The target is a ToxN/AbiQ family toxin from a type III toxin-antitoxin system.

Target sequence: MKWINVNEKYLDYLRAFEGRIPRTDYGSDKYKPFFGILFETEDFYYITQVSHAQPRHQKMKKQPDFFKIYDPQVLSRLIAVVNLNYMFPIPKNEVTPFVKKDIGTYRTFKSEEEKSKYIDLLDSEMKMINTMNLSDAAKDLYEKKYAFPDSRVSQRCLDYKVLEEYAKKWKIEK

Starting minibinder: QPLAKPTPEQKKQIREQIFEMYDIDDDEEGEKEKAEILKLIAEYDPEDLREFLKIVQGGVLDVDKLTEEELKAILRN

In silico complex, binder last:
């Protein structure tokens, strides 16, 4: 897995059909990079974001779509979570590599110290993400969405196949 | 036109998703835990609460059209 950036216009397009599609928040103090690829189809990558840890996450339990990320140096410290139910398809040419030295173009920081701490956080998160086998979990979740549509986890998933149809229209009209 | 205000059934569906995410049992101890977790979640920053509800609501509501008070009302009986 790697951090990635995405075409903001594609997310704005897709959000018109699914309000749960996140914003990039480029140029703000709320910017969060995406990561991937979880898996790919012929035409698309599947990608998602992390959410940085909040008090509500502490008591939440692991689910087929929910994973906790702990600090690699302080294994009791929750630093982020992954909500795989929010994964979504993107055309492969709408993804660009994340470059750490360019982070100041995507996110505002109050100081170089704050910027450095944020980069360290991203590095810690990605180190742990690469131990978690999220690719298999994402494939399994995609299959579960349509094999067991009445399960609670499937009900909170996006409709990946519907989003793929909208993503195909984006590719054709672009 | 989407609902501007959640119905009692929509609130129930969302709360059941929340209880699953916390793996809360349907026993006497679990009923106490349900009340405690809903109270705790209601105290969150309004935008963090909105993000959480978007994740668990499964398309039942257009959470972005709800006010902060309407978001908190989802967590009340």

All structures and binding outcomes described here were computed, not measured.

## Variant 1: I55L

Binder residue I55, in helix 3, rested against the target's N83 and Y86, and its backbone hydrogen-bonded to N85 and Y86. Changing it to leucine weakened the modelled interaction, so the starting design remained the reference, the best design so far. The variant could not be placed reliably on the target. Since the two side chains are the same size, isoleucine's branching may be what suited this spot.

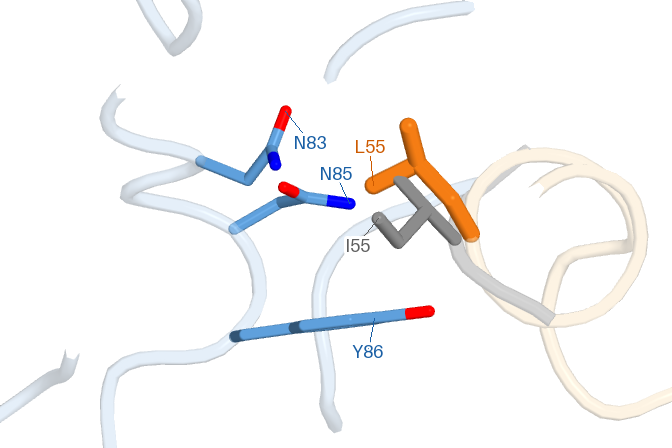
I55L beside target N83, N85 and Y86, with the old side chain gray, the new one orange and target residues blue. The close-ups each come from a single predicted structure, whose polar contacts are dashed; some don't hold up in repeat predictions, and the text doesn't count them.

## Variant 2: D64Y

D64, in a binder loop, only grazed the target's G19. The calculation favored tyrosine here, and D64Y became part of the reference. Y64 made equally little contact with G19, and some interactions elsewhere disappeared, including the salt bridge from binder E20 to target R156. The contacts did not explain the gain.

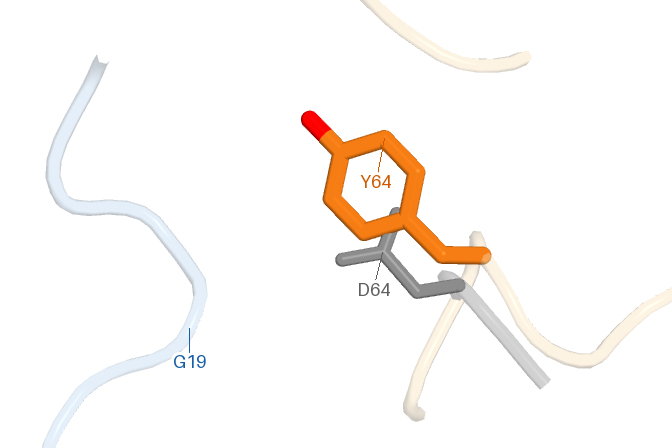
D64Y shown with target G19.

## Variant 3: I37E+V56I

Both binder residues had marginal contacts: I37 in helix 2 with target K59, and V56 in helix 3 with target R156. The double variant was expected to be a far weaker binder. It gave no trustworthy bound structure. A charge at position 37 might have disturbed the binder's own helix packing, but neither edit was tested alone.

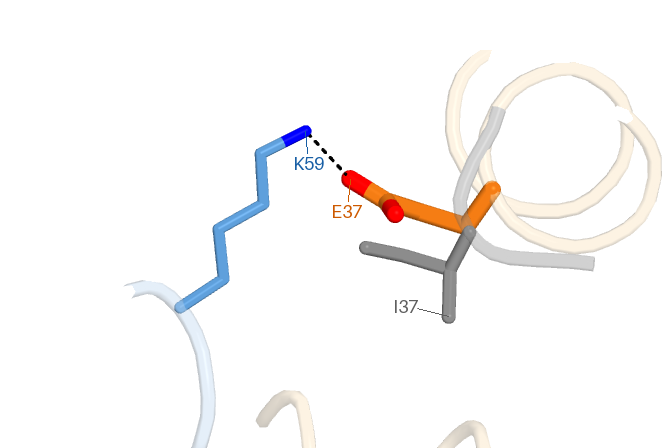
I37E shown with target K59.

## Variant 4: Y44E+K54N

The binder's loop residue Y44 hydrogen-bonded to target Q54 and leaned on P55. In helix 3, binder K54 lay against target R20 and hydrogen-bonded to its backbone. With both replaced, the modelled interaction got stronger, and the pair was carried forward.

E44 settled against target Q54 and R56, forming a salt bridge with R56 as binder D48 lost its own. N54 kept the lysine's contacts. An acid beside one arginine and one less positive charge beside another could both have helped, though their contributions could not be separated.

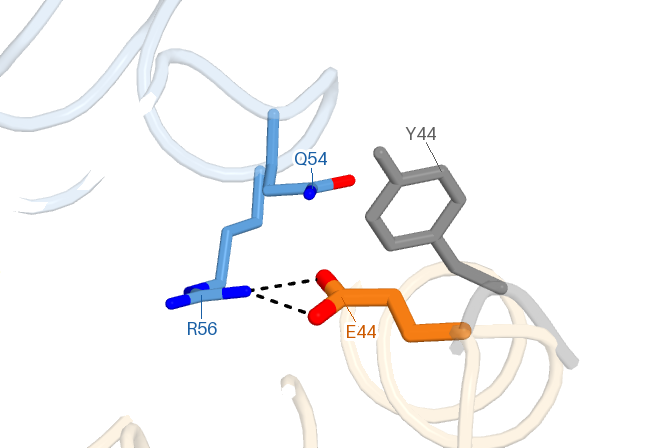
Y44E with target Q54 and R56, the old binder overlaid on the new pose.

## Variant 5: Y22E+V56Q

From the loop after helix 1, binder Y22 contacted target K59 and M60 and hydrogen-bonded to the backbone of R56. Binder V56 just brushed target R156. This pair of edits was strongly disfavored by the calculation.

E22 formed a salt bridge with target R56 and Q56 a hydrogen bond with target Y86, but the binder shifted, and helix 1 lost hydrogen bonds to target Q63, R152 and R156. The new polar contacts apparently could not make up for the original fit.

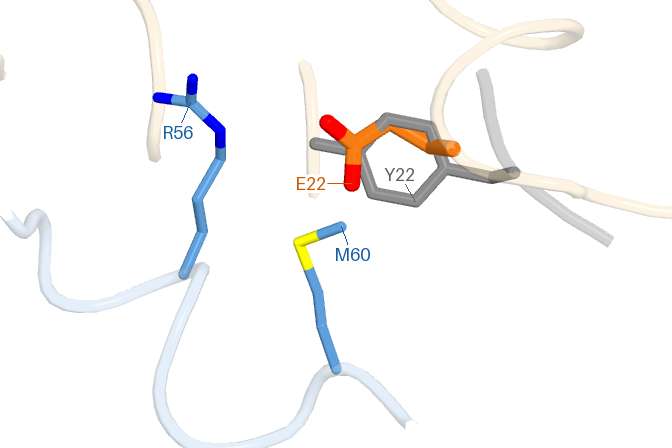
Y22E with target R56 and M60, the old binder overlaid on the new pose.

## Variant 6: N54Y

Binder N54 sat against target R20 and hydrogen-bonded to its backbone. Tyrosine made the modelled interaction weaker. The ring contacted target G19 and R20, but the hydrogen bond was gone, as were several made by helix 1. Added bulk seemed a poor trade for a well-placed polar group.

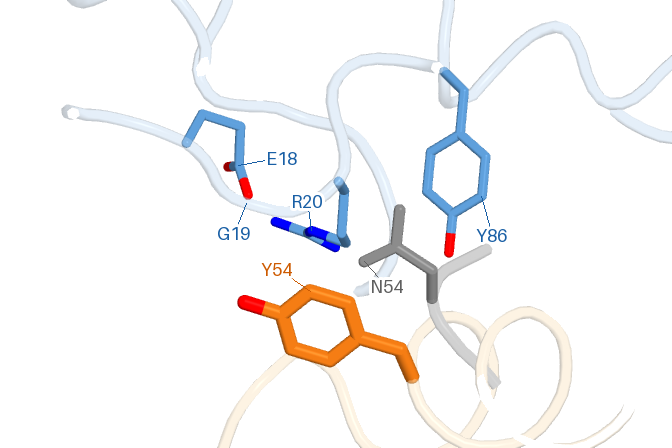
N54Y among target E18, G19, R20 and Y86.

## Variant 7: E47D

E47, in the binder's helix 3, lay against target Y26. Shortening it to aspartate left predicted binding about the same, and the reference was kept. D47 scarcely reached target Y26 and G27, suggesting that close contact there contributed little.

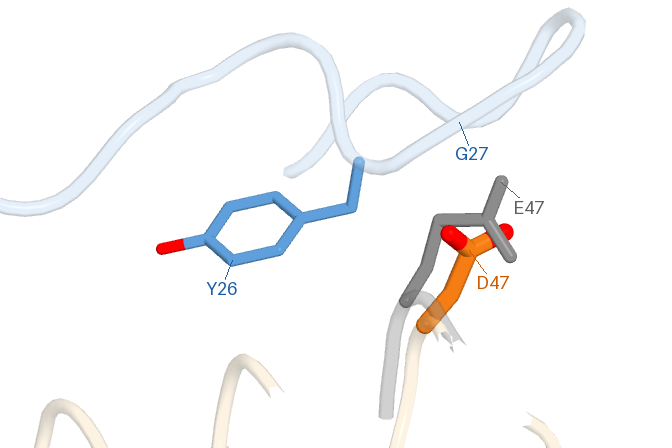
E47D next to target Y26 and G27.

## Variant 8: E47W

The same binder glutamate, with its contact to target Y26, was next changed to tryptophan. The calculation had no clear preference, so E47 stayed. W47 covered target Y26 and G27, while binder D45 lost its salt bridge to target K30. With both a small acid and a large aromatic accepted, position 47 looked permissive.

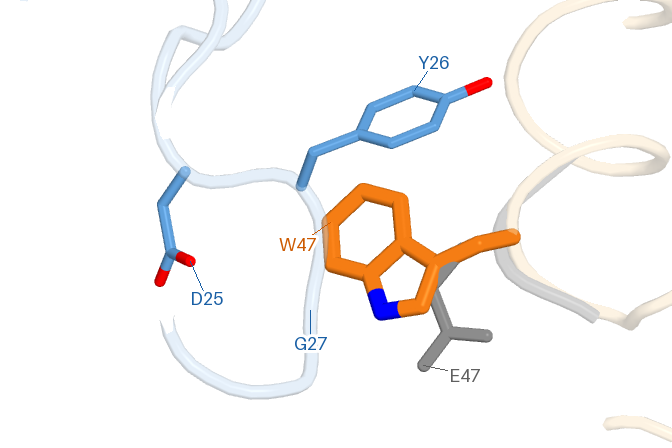
E47W next to target D25, Y26 and G27.

## Variant 9: E16D

In helix 1, binder E16 formed a salt bridge with target R152. The aspartate variant was expected to bind about as well as the reference and was not adopted. Its shorter side chain only skimmed R152, so that salt bridge was probably dispensable.

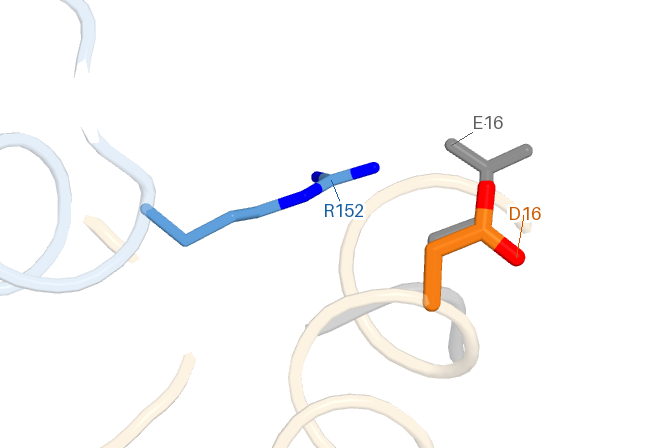
E16D shown with target R152.

## Variant 10: Q17W

Binder Q17, also in helix 1, hydrogen-bonded to target R156 and to the backbone of R152. Tryptophan strengthened the modelled interaction, and this variant became the reference.

W17 gave up both bonds and lay against R152. Elsewhere, the backbone of binder V56 gained a hydrogen bond to target R152, and binder Y22 came against target R56. A broad aromatic ring is a good partner for arginine, which may have outweighed the lost polar contacts.

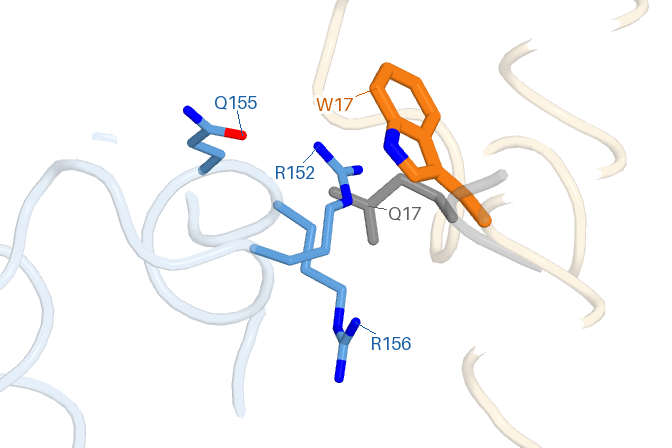
Q17W with target R152, Q155 and R156.

## Variant 11: F52Q

F52, in the binder's helix 3, pressed against target R56. With glutamine in its place, the design was expected to be a much weaker binder. Q52 still touched R56 and even added a hydrogen bond, while binder N54 lost its bond to the target's R20 backbone. The phenyl ring likely supplied nonpolar packing that an amide could not replace.

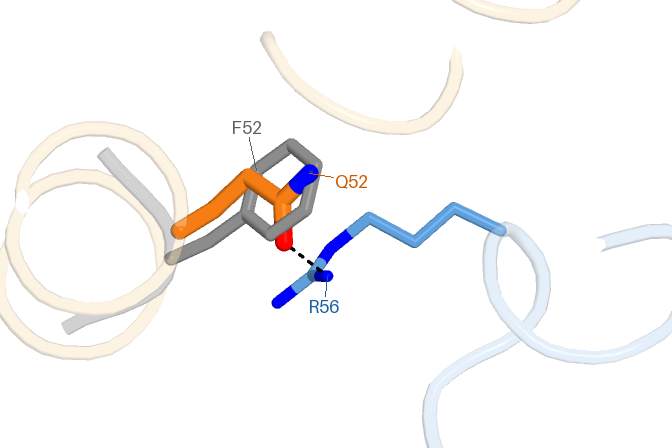
F52Q beside target R56.

## Variant 12: N54H

In the current reference, binder N54 touched target R20 and Y86, hydrogen-bonding to Y86 as well as to the R20 backbone. Histidine was disfavored by the calculation. H54 kept a hydrogen bond to Y86 but lost the one to R20, and the binder's salt bridges to target K30 and K32 also went. As with tyrosine, a ring seemed unable to meet that backbone the way asparagine or lysine had.

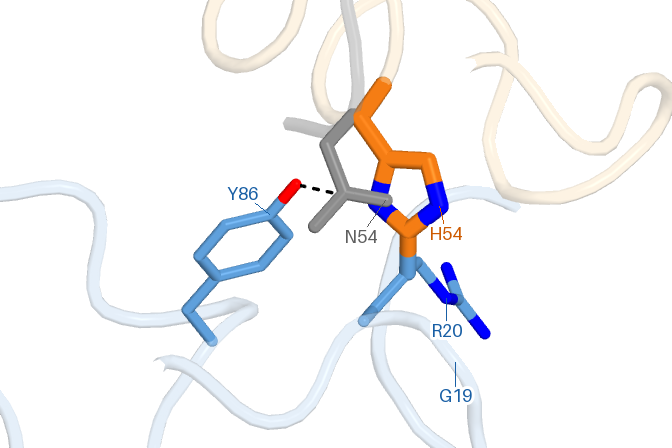
N54H among target G19, R20 and Y86.

## Variant 13: W17E+F52Q

Each of these binder aromatics rested on a target arginine, W17 on R152 and F52 on R56. Replacing both made the modelled interaction far weaker. E17 formed a salt bridge with R152, and Q52 again hydrogen-bonded to R56. F52Q had already been very costly alone, so the effect of W17E was unclear, beyond its failure to rescue the design.

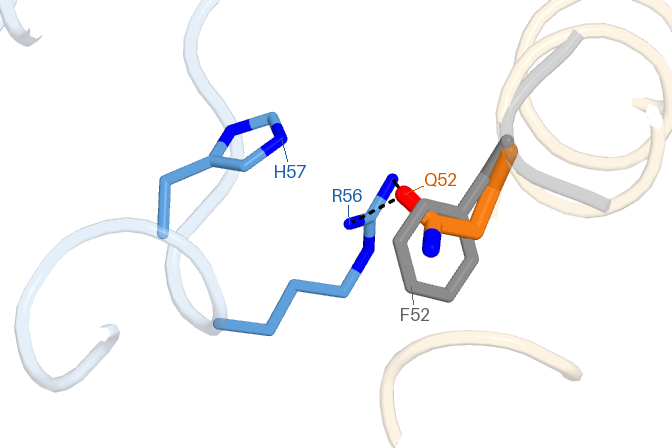
The F52Q edit of this pair, with target R56 and H57.

## Variant 14: E20S+E44Q

Binder E20, in helix 1, hydrogen-bonded through its backbone to target K61, while binder E44 touched target Q54 and formed a salt bridge with R56. Swapping both acids for neutral residues gave a weaker predicted binder.

S20 preserved the backbone bond, whereas Q44 exchanged the salt bridge for a hydrogen bond. Losing negative charge against a basic surface was a plausible cause, though either edit could have been responsible.

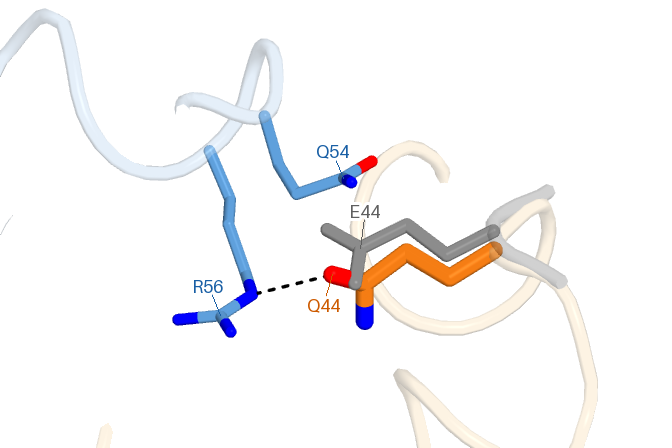
E44Q with target Q54 and R56.

## Variant 15: L40E+G59N

L40, in the binder's helix 2, sat against target P55, and binder G59, in a loop, made glancing contact with target R20. The calculation heavily disfavored this variant.

E40 hardly reached target P55 and R56, and N59 stayed at the fringe of target E18 and R20. The cost may have come from losing a nonpolar contact, from losing glycine's backbone freedom, or from both.

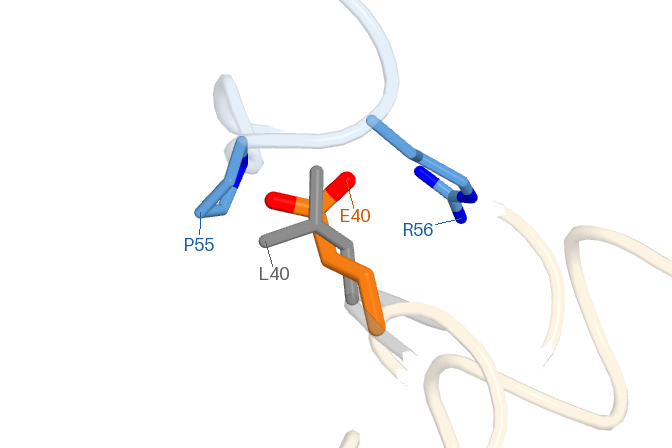
L40E near target P55 and R56.

## The final design

The best design was variant 10, which carried Q17W+Y44E+K54N+D64Y. It was expected to be a far stronger binder than the start, and its interface was predicted with confidence.

Final sequence: QPLAKPTPEQKKQIREWIFEMYDIDDDEEGEKEKAEILKLIAEEDPEDLREFLNIVQGGVLDVYKLTEEELKAILRN

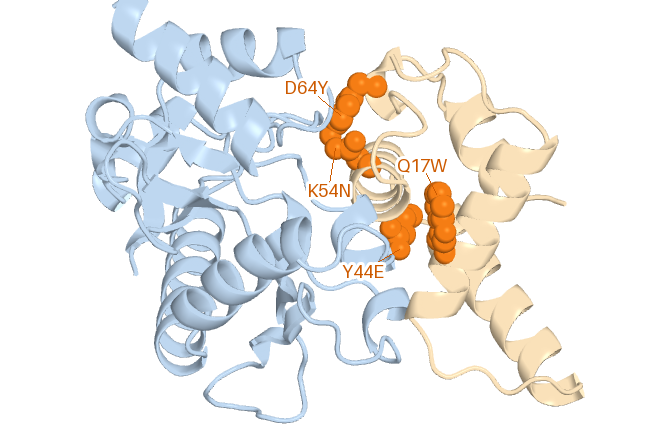
The final complex, with the target pale blue, the binder pale orange and side chains that differ from the start as orange spheres.

## What this target wants

The predictions favored aromatic side chains against two target arginines: tryptophan at binder position 17 on R152, and phenylalanine at 52 on R56. They also favored isoleucine at 55 against target N83 and Y86, and asparagine over a ring at 54, where it could hydrogen-bond to the target's R20 backbone. Tyrosine at 64, which touched target R23 in the final model, was preferred for less clear reasons.

Paired edits gave more tentative support for an acid at binder position 44 facing target R56, tyrosine at 22 against target K59 and M60, and leucine at 40 on target P55. Binder positions 16 and 47 tolerated the edits tried.

The calculations argued against even a conservative leucine at 55, and against trading the hydrophobic residues at 22, 37, 40 and 52 for polar ones, although only 52 was tested alone. On this basic surface, they favored designs that kept their packing over those that gave it up for an extra salt bridge or hydrogen bond.